The target is the mRNA interferase RelE/StbE from Bacillota.

Target sequence: MKKTHKIIIEKKAAKFLASQPPEQQKRLARAISQLPEGNVIPLKGYKSLYRLRVGDYRIIFTIKENELLILVLSIGNRGDVYKKL

Starting binder sequence: EEEEEDEEDEKLFILVILLILFFTIQKKVPKSAQEEVEKMFNKVLGTALKDNNPEEKAKSFVKSVLKLGYISFENYKELVEGIEYNFKKLNQ

The predicted pose of the binder on its target:
Amino acid sequence: MKKTHKIIIEKKAAKFLASQPPEQQKRLARAISQLPEGNVIPLKGYKSLYRLRVGDYRIIFTIKENELLILVLSIGNRGDVYKKL
Amino acid sequence: EEEEEDEEDEKLFILVILLILFFTIQKKVPKSAQEEVEKMFNKVLGTALKDNNPEEKAKSFVKSVLKLGYISFENYKELVEGIEYNFKKLNQ
């Protein structure tokens, strides 16, 4: 039986998601629920940070494999997501 | 800022936790059950944001899905742990 990662979201990322139109809220929440699957790349210069692309959105997250945890750190538009790190 | 803004921020966080929970559950339930589970979730969402115990409502929702036979007990345990982690962060 395959275990799935528990998904935890930081307050600032949740606040950004909730500020989006309802259809985008659902789109983002669905994409987050599918992590670590999706359009994911590791961030250069960081050991455990990853980026998920959802249209014009970027989601920064980390994976704690020993605990099967994914922590969503930041959500933003294309260029803005890195300014909040 | 003001206490009223803090309560609104809390409701926003709860909304996002519940949305992520819903889509996580939908991955695990049979496709034939997804419409029923969505109707159950919509009722939970409508009350959880107005009630003083949204964590308990989220856990009860997952337990109802388990009782209907749509998820395994292992899936139920994992979902409850995720709910507890997210609500613990809310209190920080």
């Amino acid at each position: 039986m395959k275990k799935t990662h528990k998904i935890i979201i930081e307050k600032k990322a949740a606040k950004f998601l909730a500020s989006q139109p309802p259809e985008q809220q659902k789109r983002l929440a669905r994409a987050i629920s599918q992590l670590p699957e999706g359009n994911v790349i590791p961030l250069k210069g960081y050991k455990s940070l990853y980026r998920l692309r959802v249209g014009d959105y970027r989601i920064i997250f980390t994976i704690k494999e020993n605990e099967l945890l994914i922590l969503v750190l930041s959500i933003g538009n294309r260029g803005d997501v890195y300014k909040k790190l | 800022e003001e206490e009223e803004e803090d309560e609104e921020d809390e409701k926003l966080f709860i909304l996002v936790i519940l949305l992520i929970l819903f889509f996580t559950i939908q991955k695990k339930v049979p496709k034939s059950a997804q419409e029923e589970v969505e109707k159950m979730f919509n009722k939970v969402l409508g009350t959880a944001l107005k009630d003083n115990n949204p964590e308990e409502k989220a856990k009860s929702f997952v337990k109802s899905v388990l009782k209907l036979g749509y998820i395994s007990f292992e899936n139920y345990k994992e979902l409850v742990e995720g709910i507890e982690y997210n609500f613990k962060k809310l209190n920080q």

All structures and effects on binding described here were computed, and none has been tested by experiment.

## Mutant 1: L15K

Leu15, in the binder's first helix, grazed the target's Gln25. With the replacement L15K, predicted binding was essentially unchanged. Lysine formed a hydrogen bond to Gln25, but such bonds often add little when water can serve equally well. The starting design remained the parent, the best design so far.

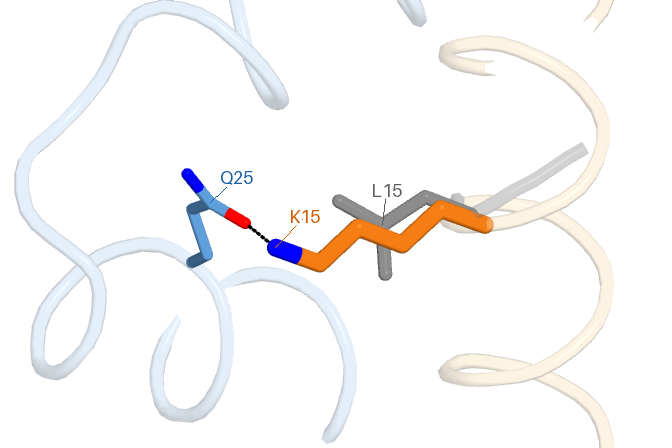
L15K beside the target's Gln25, with the old side chain in gray, the new one in orange and target residues in blue. These views use one predicted model apiece and draw its polar contacts as dashes; some don't hold up in repeat predictions, and the text doesn't count them.

## Mutant 2: G82T

G82T added a side chain in the binder's fourth helix, where Gly82 lay in faint contact with the target's Lys6 and Ile8. Predicted binding was stronger, and this mutant became the parent. Threonine only brushed Lys6 and Ile7, so the contacts hardly explained the gain. Removing a flexible glycine may have steadied the helix.

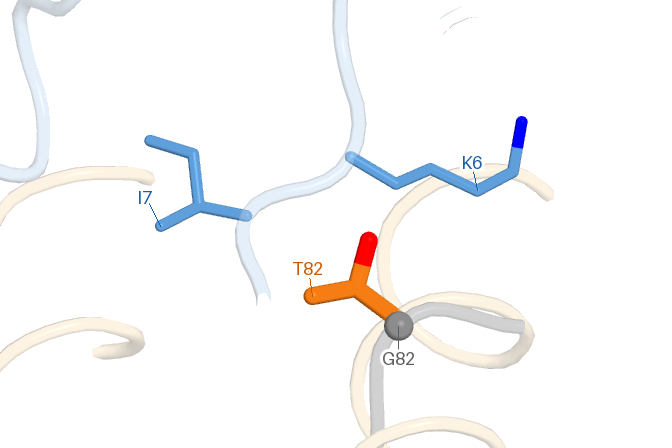
G82T with the target's Lys6 and Ile7.

## Mutant 3: I20M and Y85D

I20M replaced a first-helix isoleucine resting on the target's Ile9, Ala29 and Ile32, while Y85D replaced a fourth-helix tyrosine lying against its Ile8 and Leu69. Together they made predicted binding much weaker, and both were dropped.

Methionine packed on Ile7 and Ile9 but lost Ala29 and Ile32. Aspartate traded the tyrosine's packing for a salt bridge to Lys6, which the binder's Thr82 now also pressed against. Lost hydrophobic contact probably outweighed these gains, though either replacement could have been responsible.

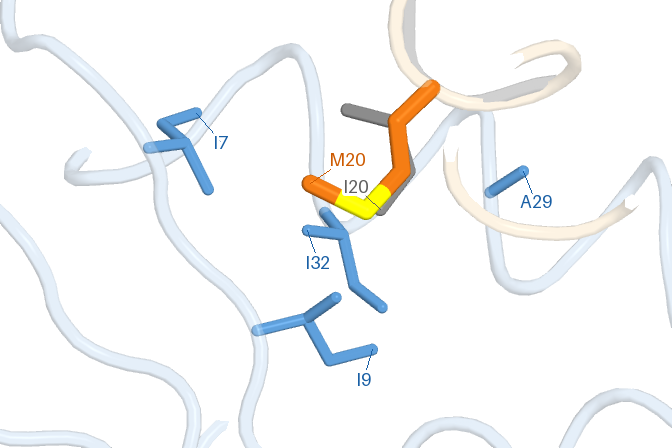
I20M with the target's Ile7, Ile9, Ala29 and Ile32.

## Mutant 4: L19E

The binder's Leu19, in the first helix, lightly touched the target's Gln25 and Ala29. L19E weakened predicted binding sharply and was discarded. Glutamate packed against Ala29 without gaining a salt bridge, so partly burying its charge may have been costly.

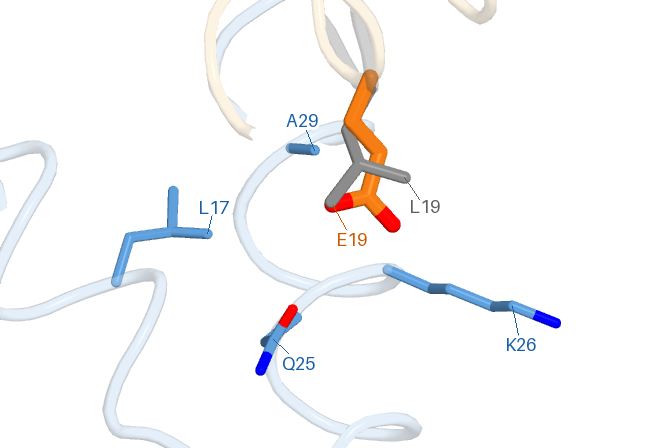
L19E with the target's Leu17, Gln25, Lys26 and Ala29.

## Mutant 5: L19I

L19I exchanged the same leucine, at the edge of the target's Gln25 and Ala29, for its isomer. Predicted binding was again far weaker, and the parent stood. Isoleucine also packed on Ala29, so charge could not be the whole problem at this position. Branching close to the backbone may have suited the space or the helix less well.

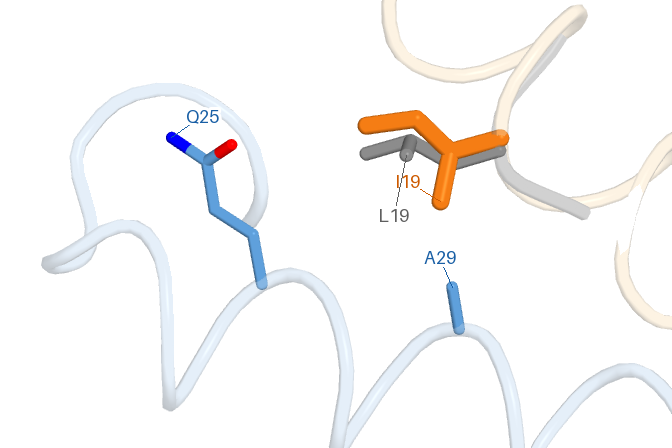
L19I with the target's Gln25 and Ala29.

## Mutant 6: V16A

Val16, in the binder's first helix, sat against the target's Ile9, Ala14, Leu17 and Ala18. Shortening it with V16A gave stronger predicted binding and a new parent. Alanine kept only Ala14, but the binder's Leu12 now packed on the target's Lys15, and its Leu15 on Ala18. In this parent, a smaller side chain may have let the neighbors settle closer.

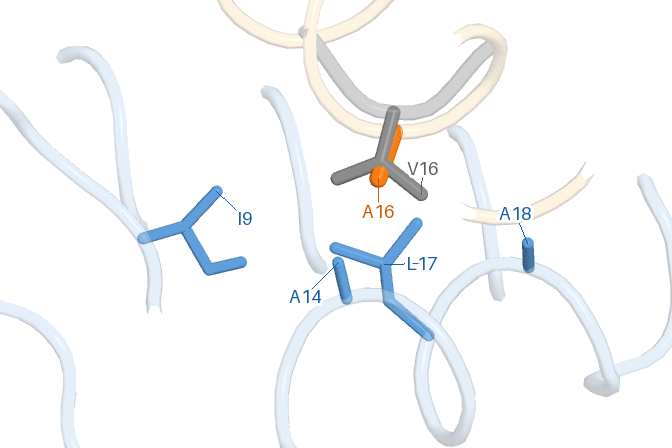
V16A with the target's Ile9, Ala14, Leu17 and Ala18.

## Mutant 7: F23L

F23L removed a first-helix ring that lay across the target's Lys26, Ala29 and Arg30. The mutant had much weaker predicted binding and was set aside. Leucine held on to Ala29 and Arg30 but no longer reached Lys26. A broad aromatic face probably covered the long nonpolar stems of lysine and arginine better.

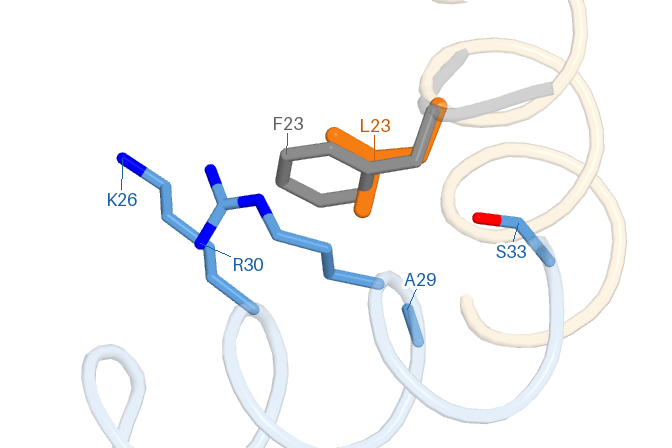
F23L with the target's Lys26, Ala29, Arg30 and Ser33.

## Mutant 8: L19F

In the current parent, the binder's Leu19 skimmed the target's Leu17, Gln25 and Ala29. With L19F, predicted binding fell steeply, so leucine stayed. The ring packed on Lys26 instead. Since charged, branched and aromatic replacements had all fared poorly, leucine's particular shape seemed to matter, although its light contacts did not show why.

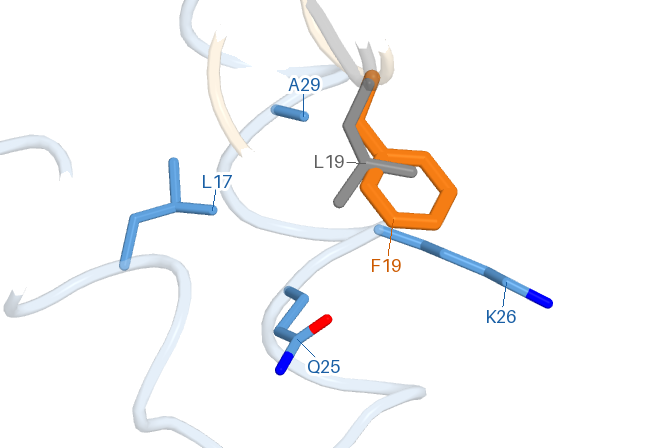
L19F with the target's Leu17, Gln25, Lys26 and Ala29.

## Mutant 9: L12R and Y85L

L12R changed a binder leucine that rested on the target's Lys15 and Ala18, and Y85L changed the tyrosine, which now lay against the target's Lys6 and Ile8. The pair strengthened predicted binding, and both were carried forward.

Arginine preserved the packing on Lys15 and Ala18, presumably through its long stem, despite bringing a positive charge near Lys15. Leucine kept a hydrophobic contact with Ile8, which aspartate had lost in mutant 3. The contacts offered no clear reason for the gain, and neither replacement could be credited alone.

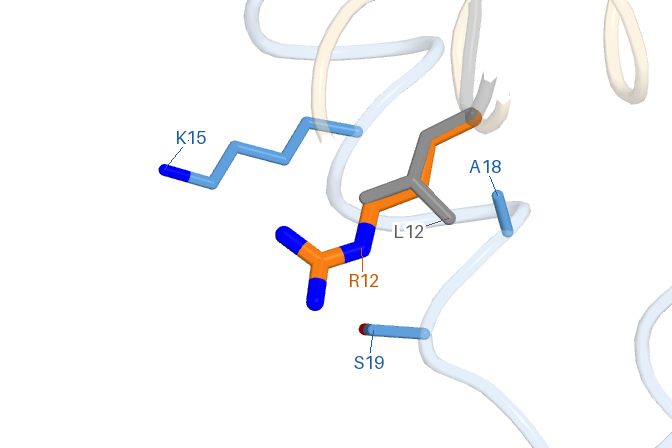
L12R with the target's Lys15, Ala18 and Ser19.

## Mutant 10: F13Y

F13Y added a hydroxyl to a first-helix ring nestled against the target's Ile9, Lys11 and Ala14. Predicted binding barely moved, and the parent was kept. Tyrosine maintained that packing and hydrogen-bonded to the backbone of Ile9. The bond may simply have repaid the cost of taking the hydroxyl out of water.

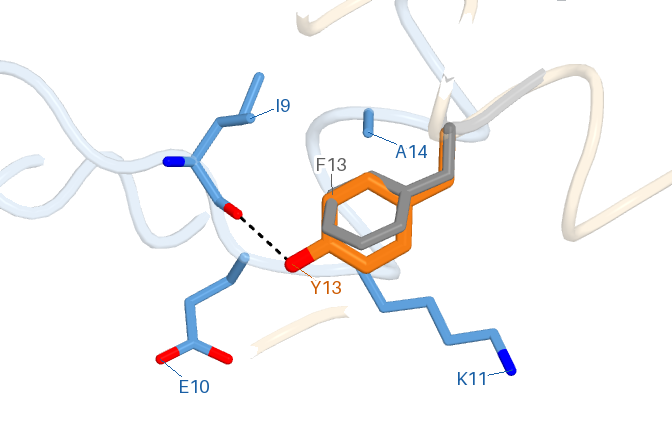
F13Y with the target's Ile9, Glu10, Lys11 and Ala14.

## Mutant 11: I17A

The binder's Ile17 made only glancing contact with the target's Ile9. Trimming it with I17A left predicted binding about the same and was not adopted. Alanine had no lasting contact with the target, while the binder's neighboring Ala16 picked up the target's Leu17. The isoleucine apparently contributed little to the interface.

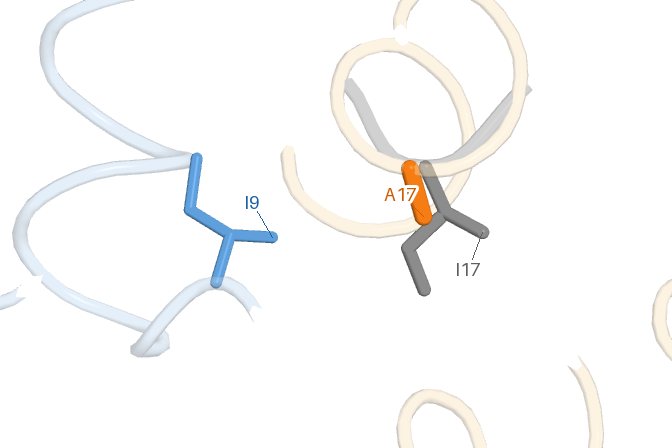
I17A with the target's Ile9.

## Mutant 12: D9E

D9E lengthened a first-helix aspartate that leaned on the target's Lys15 and formed a salt bridge with it. There was no appreciable change in predicted binding, and aspartate was retained. Glutamate lost the bridge and merely grazed Lys11, suggesting that this charge pair was dispensable.

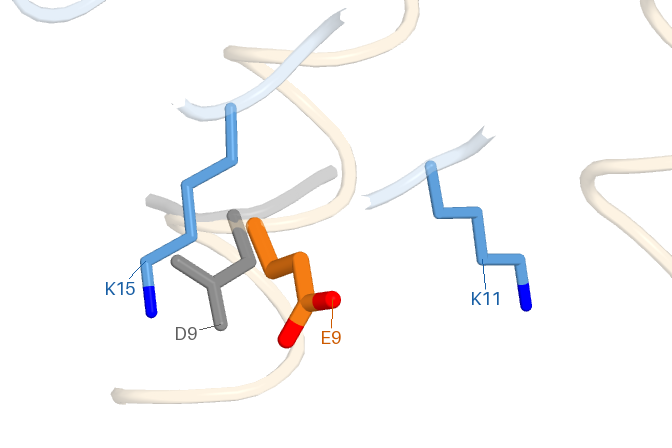
D9E with the target's Lys11 and Lys15.

## Mutant 13: L19I and K89D

L19I returned to the binder's Leu19, now packed on the target's Gln25. K89D reversed the charge of a fourth-helix lysine that lay on the target's Ile8 and made a salt bridge to Glu10. Predicted binding was weaker, and neither replacement was kept.

Isoleucine packed on Gln25 and Ala29, while aspartate gave up Ile8 and Glu10 and only brushed Lys11. Losing the bridge may have hurt, but L19I alone had been damaging in an earlier parent, so the effect of K89D remained uncertain.

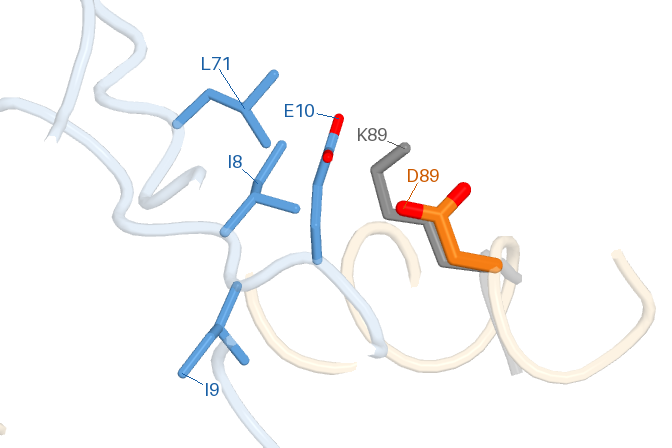
K89D with the target's Ile8, Ile9, Glu10 and Leu71.

## Mutant 14: E81N

Glu81, in the binder's fourth helix, met the target's Lys6 through packing and a salt bridge. The neutral replacement E81N gave similar predicted binding, so the parent stayed. Asparagine still packed on Lys6 and hydrogen-bonded to it. A polar partner seemed sufficient here, even without a charge.

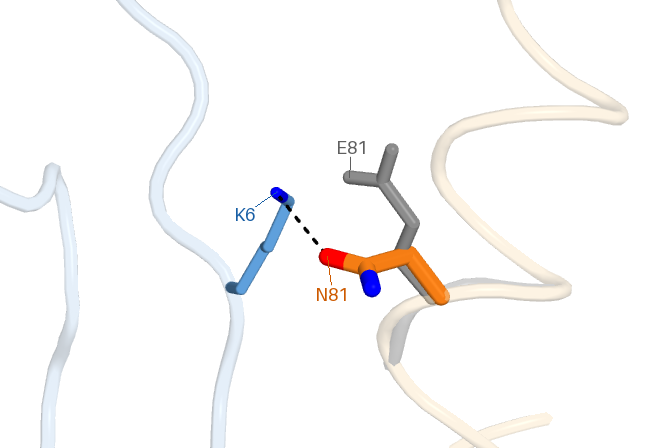
E81N with the target's Lys6.

## Mutant 15: T82W

T82W put a large ring where the binder's Thr82 lightly touched the target's Lys6 and Ile7. Weaker predicted binding ruled this mutant out. Tryptophan packed on both residues and hydrogen-bonded to the Ile7 backbone, but the binder's Asn86 lost its packing on Ile8. The added bulk probably disturbed how the helix sat against the target's strand.

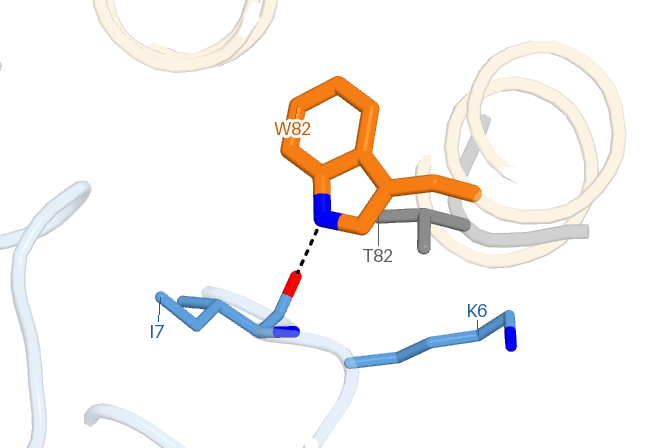
T82W with the target's Lys6 and Ile7.

## Mutant 16: A16V

A16V restored the original valine in place of the binder's Ala16, which rested on the target's Ala14. Predicted binding held roughly level, and alanine remained. Valine regained Ile9, Leu17 and Ala18, while the binder's Arg12 lost its packing on Lys15 and its Leu15 lost Ala18. These changes may have canceled out, and alanine's earlier advantage apparently depended on the surrounding sequence.

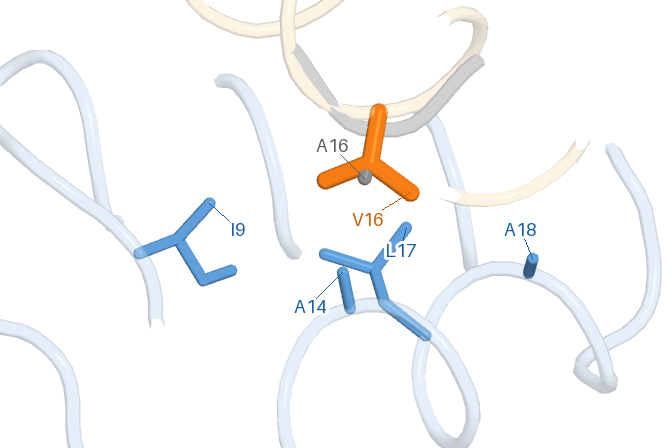
A16V with the target's Ile9, Ala14, Leu17 and Ala18.

## The final design and what the target favors

The best design was mutant 9, carrying L12R, V16A, G82T and Y85L. Its interface was modeled with confidence, and its predicted binding was much stronger than that of the starting design.

Final binder sequence: EEEEEDEEDEKRFILAILLILFFTIQKKVPKSAQEEVEKMFNKVLGTALKDNNPEEKAKSFVKSVLKLGYISFENYKELVETIELNFKKLNQ

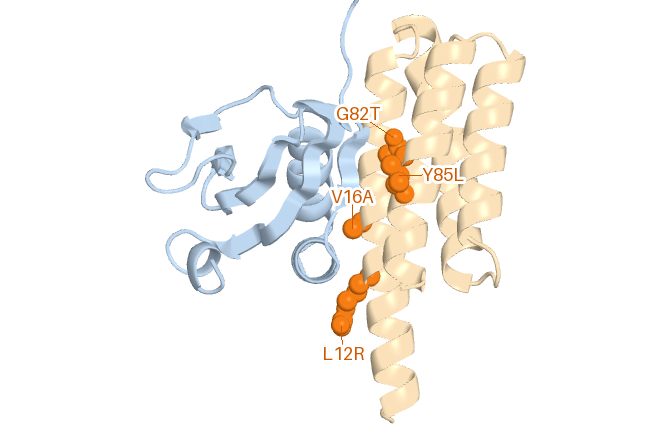
The whole final complex, with the target in pale blue, the binder in pale orange and side chains that differ from the start as orange spheres.

In the binder's first helix, the predictions favored leucine at 19, beside the target's Gln25, and phenylalanine at 23, across Lys26, Ala29 and Arg30. Position 13 accepted either phenylalanine or tyrosine, and alanine at 16 did at least as well as valine. Ile20 covered the target's Ile9, Ala29 and Ile32, though it was never varied alone. Positions 9, 15 and 17 tolerated the replacements tried.

In the fourth helix, the predictions favored threonine over glycine or tryptophan at 82 and accepted glutamate or asparagine at 81, facing the target's Lys6. Leu85 supplied hydrophobic contact with Ile8, but its benefit could not be separated from that of Arg12. The binder's Lys89 paired with Glu10, while its Asn86 and Lys27, both left unchanged, hydrogen-bonded to the target's backbone.

The predictions argued against replacing Leu19, shrinking Phe23, crowding position 82 or giving up hydrophobic packing around positions 20 and 85. Added contacts and hydrogen bonds did not by themselves ensure stronger predicted binding.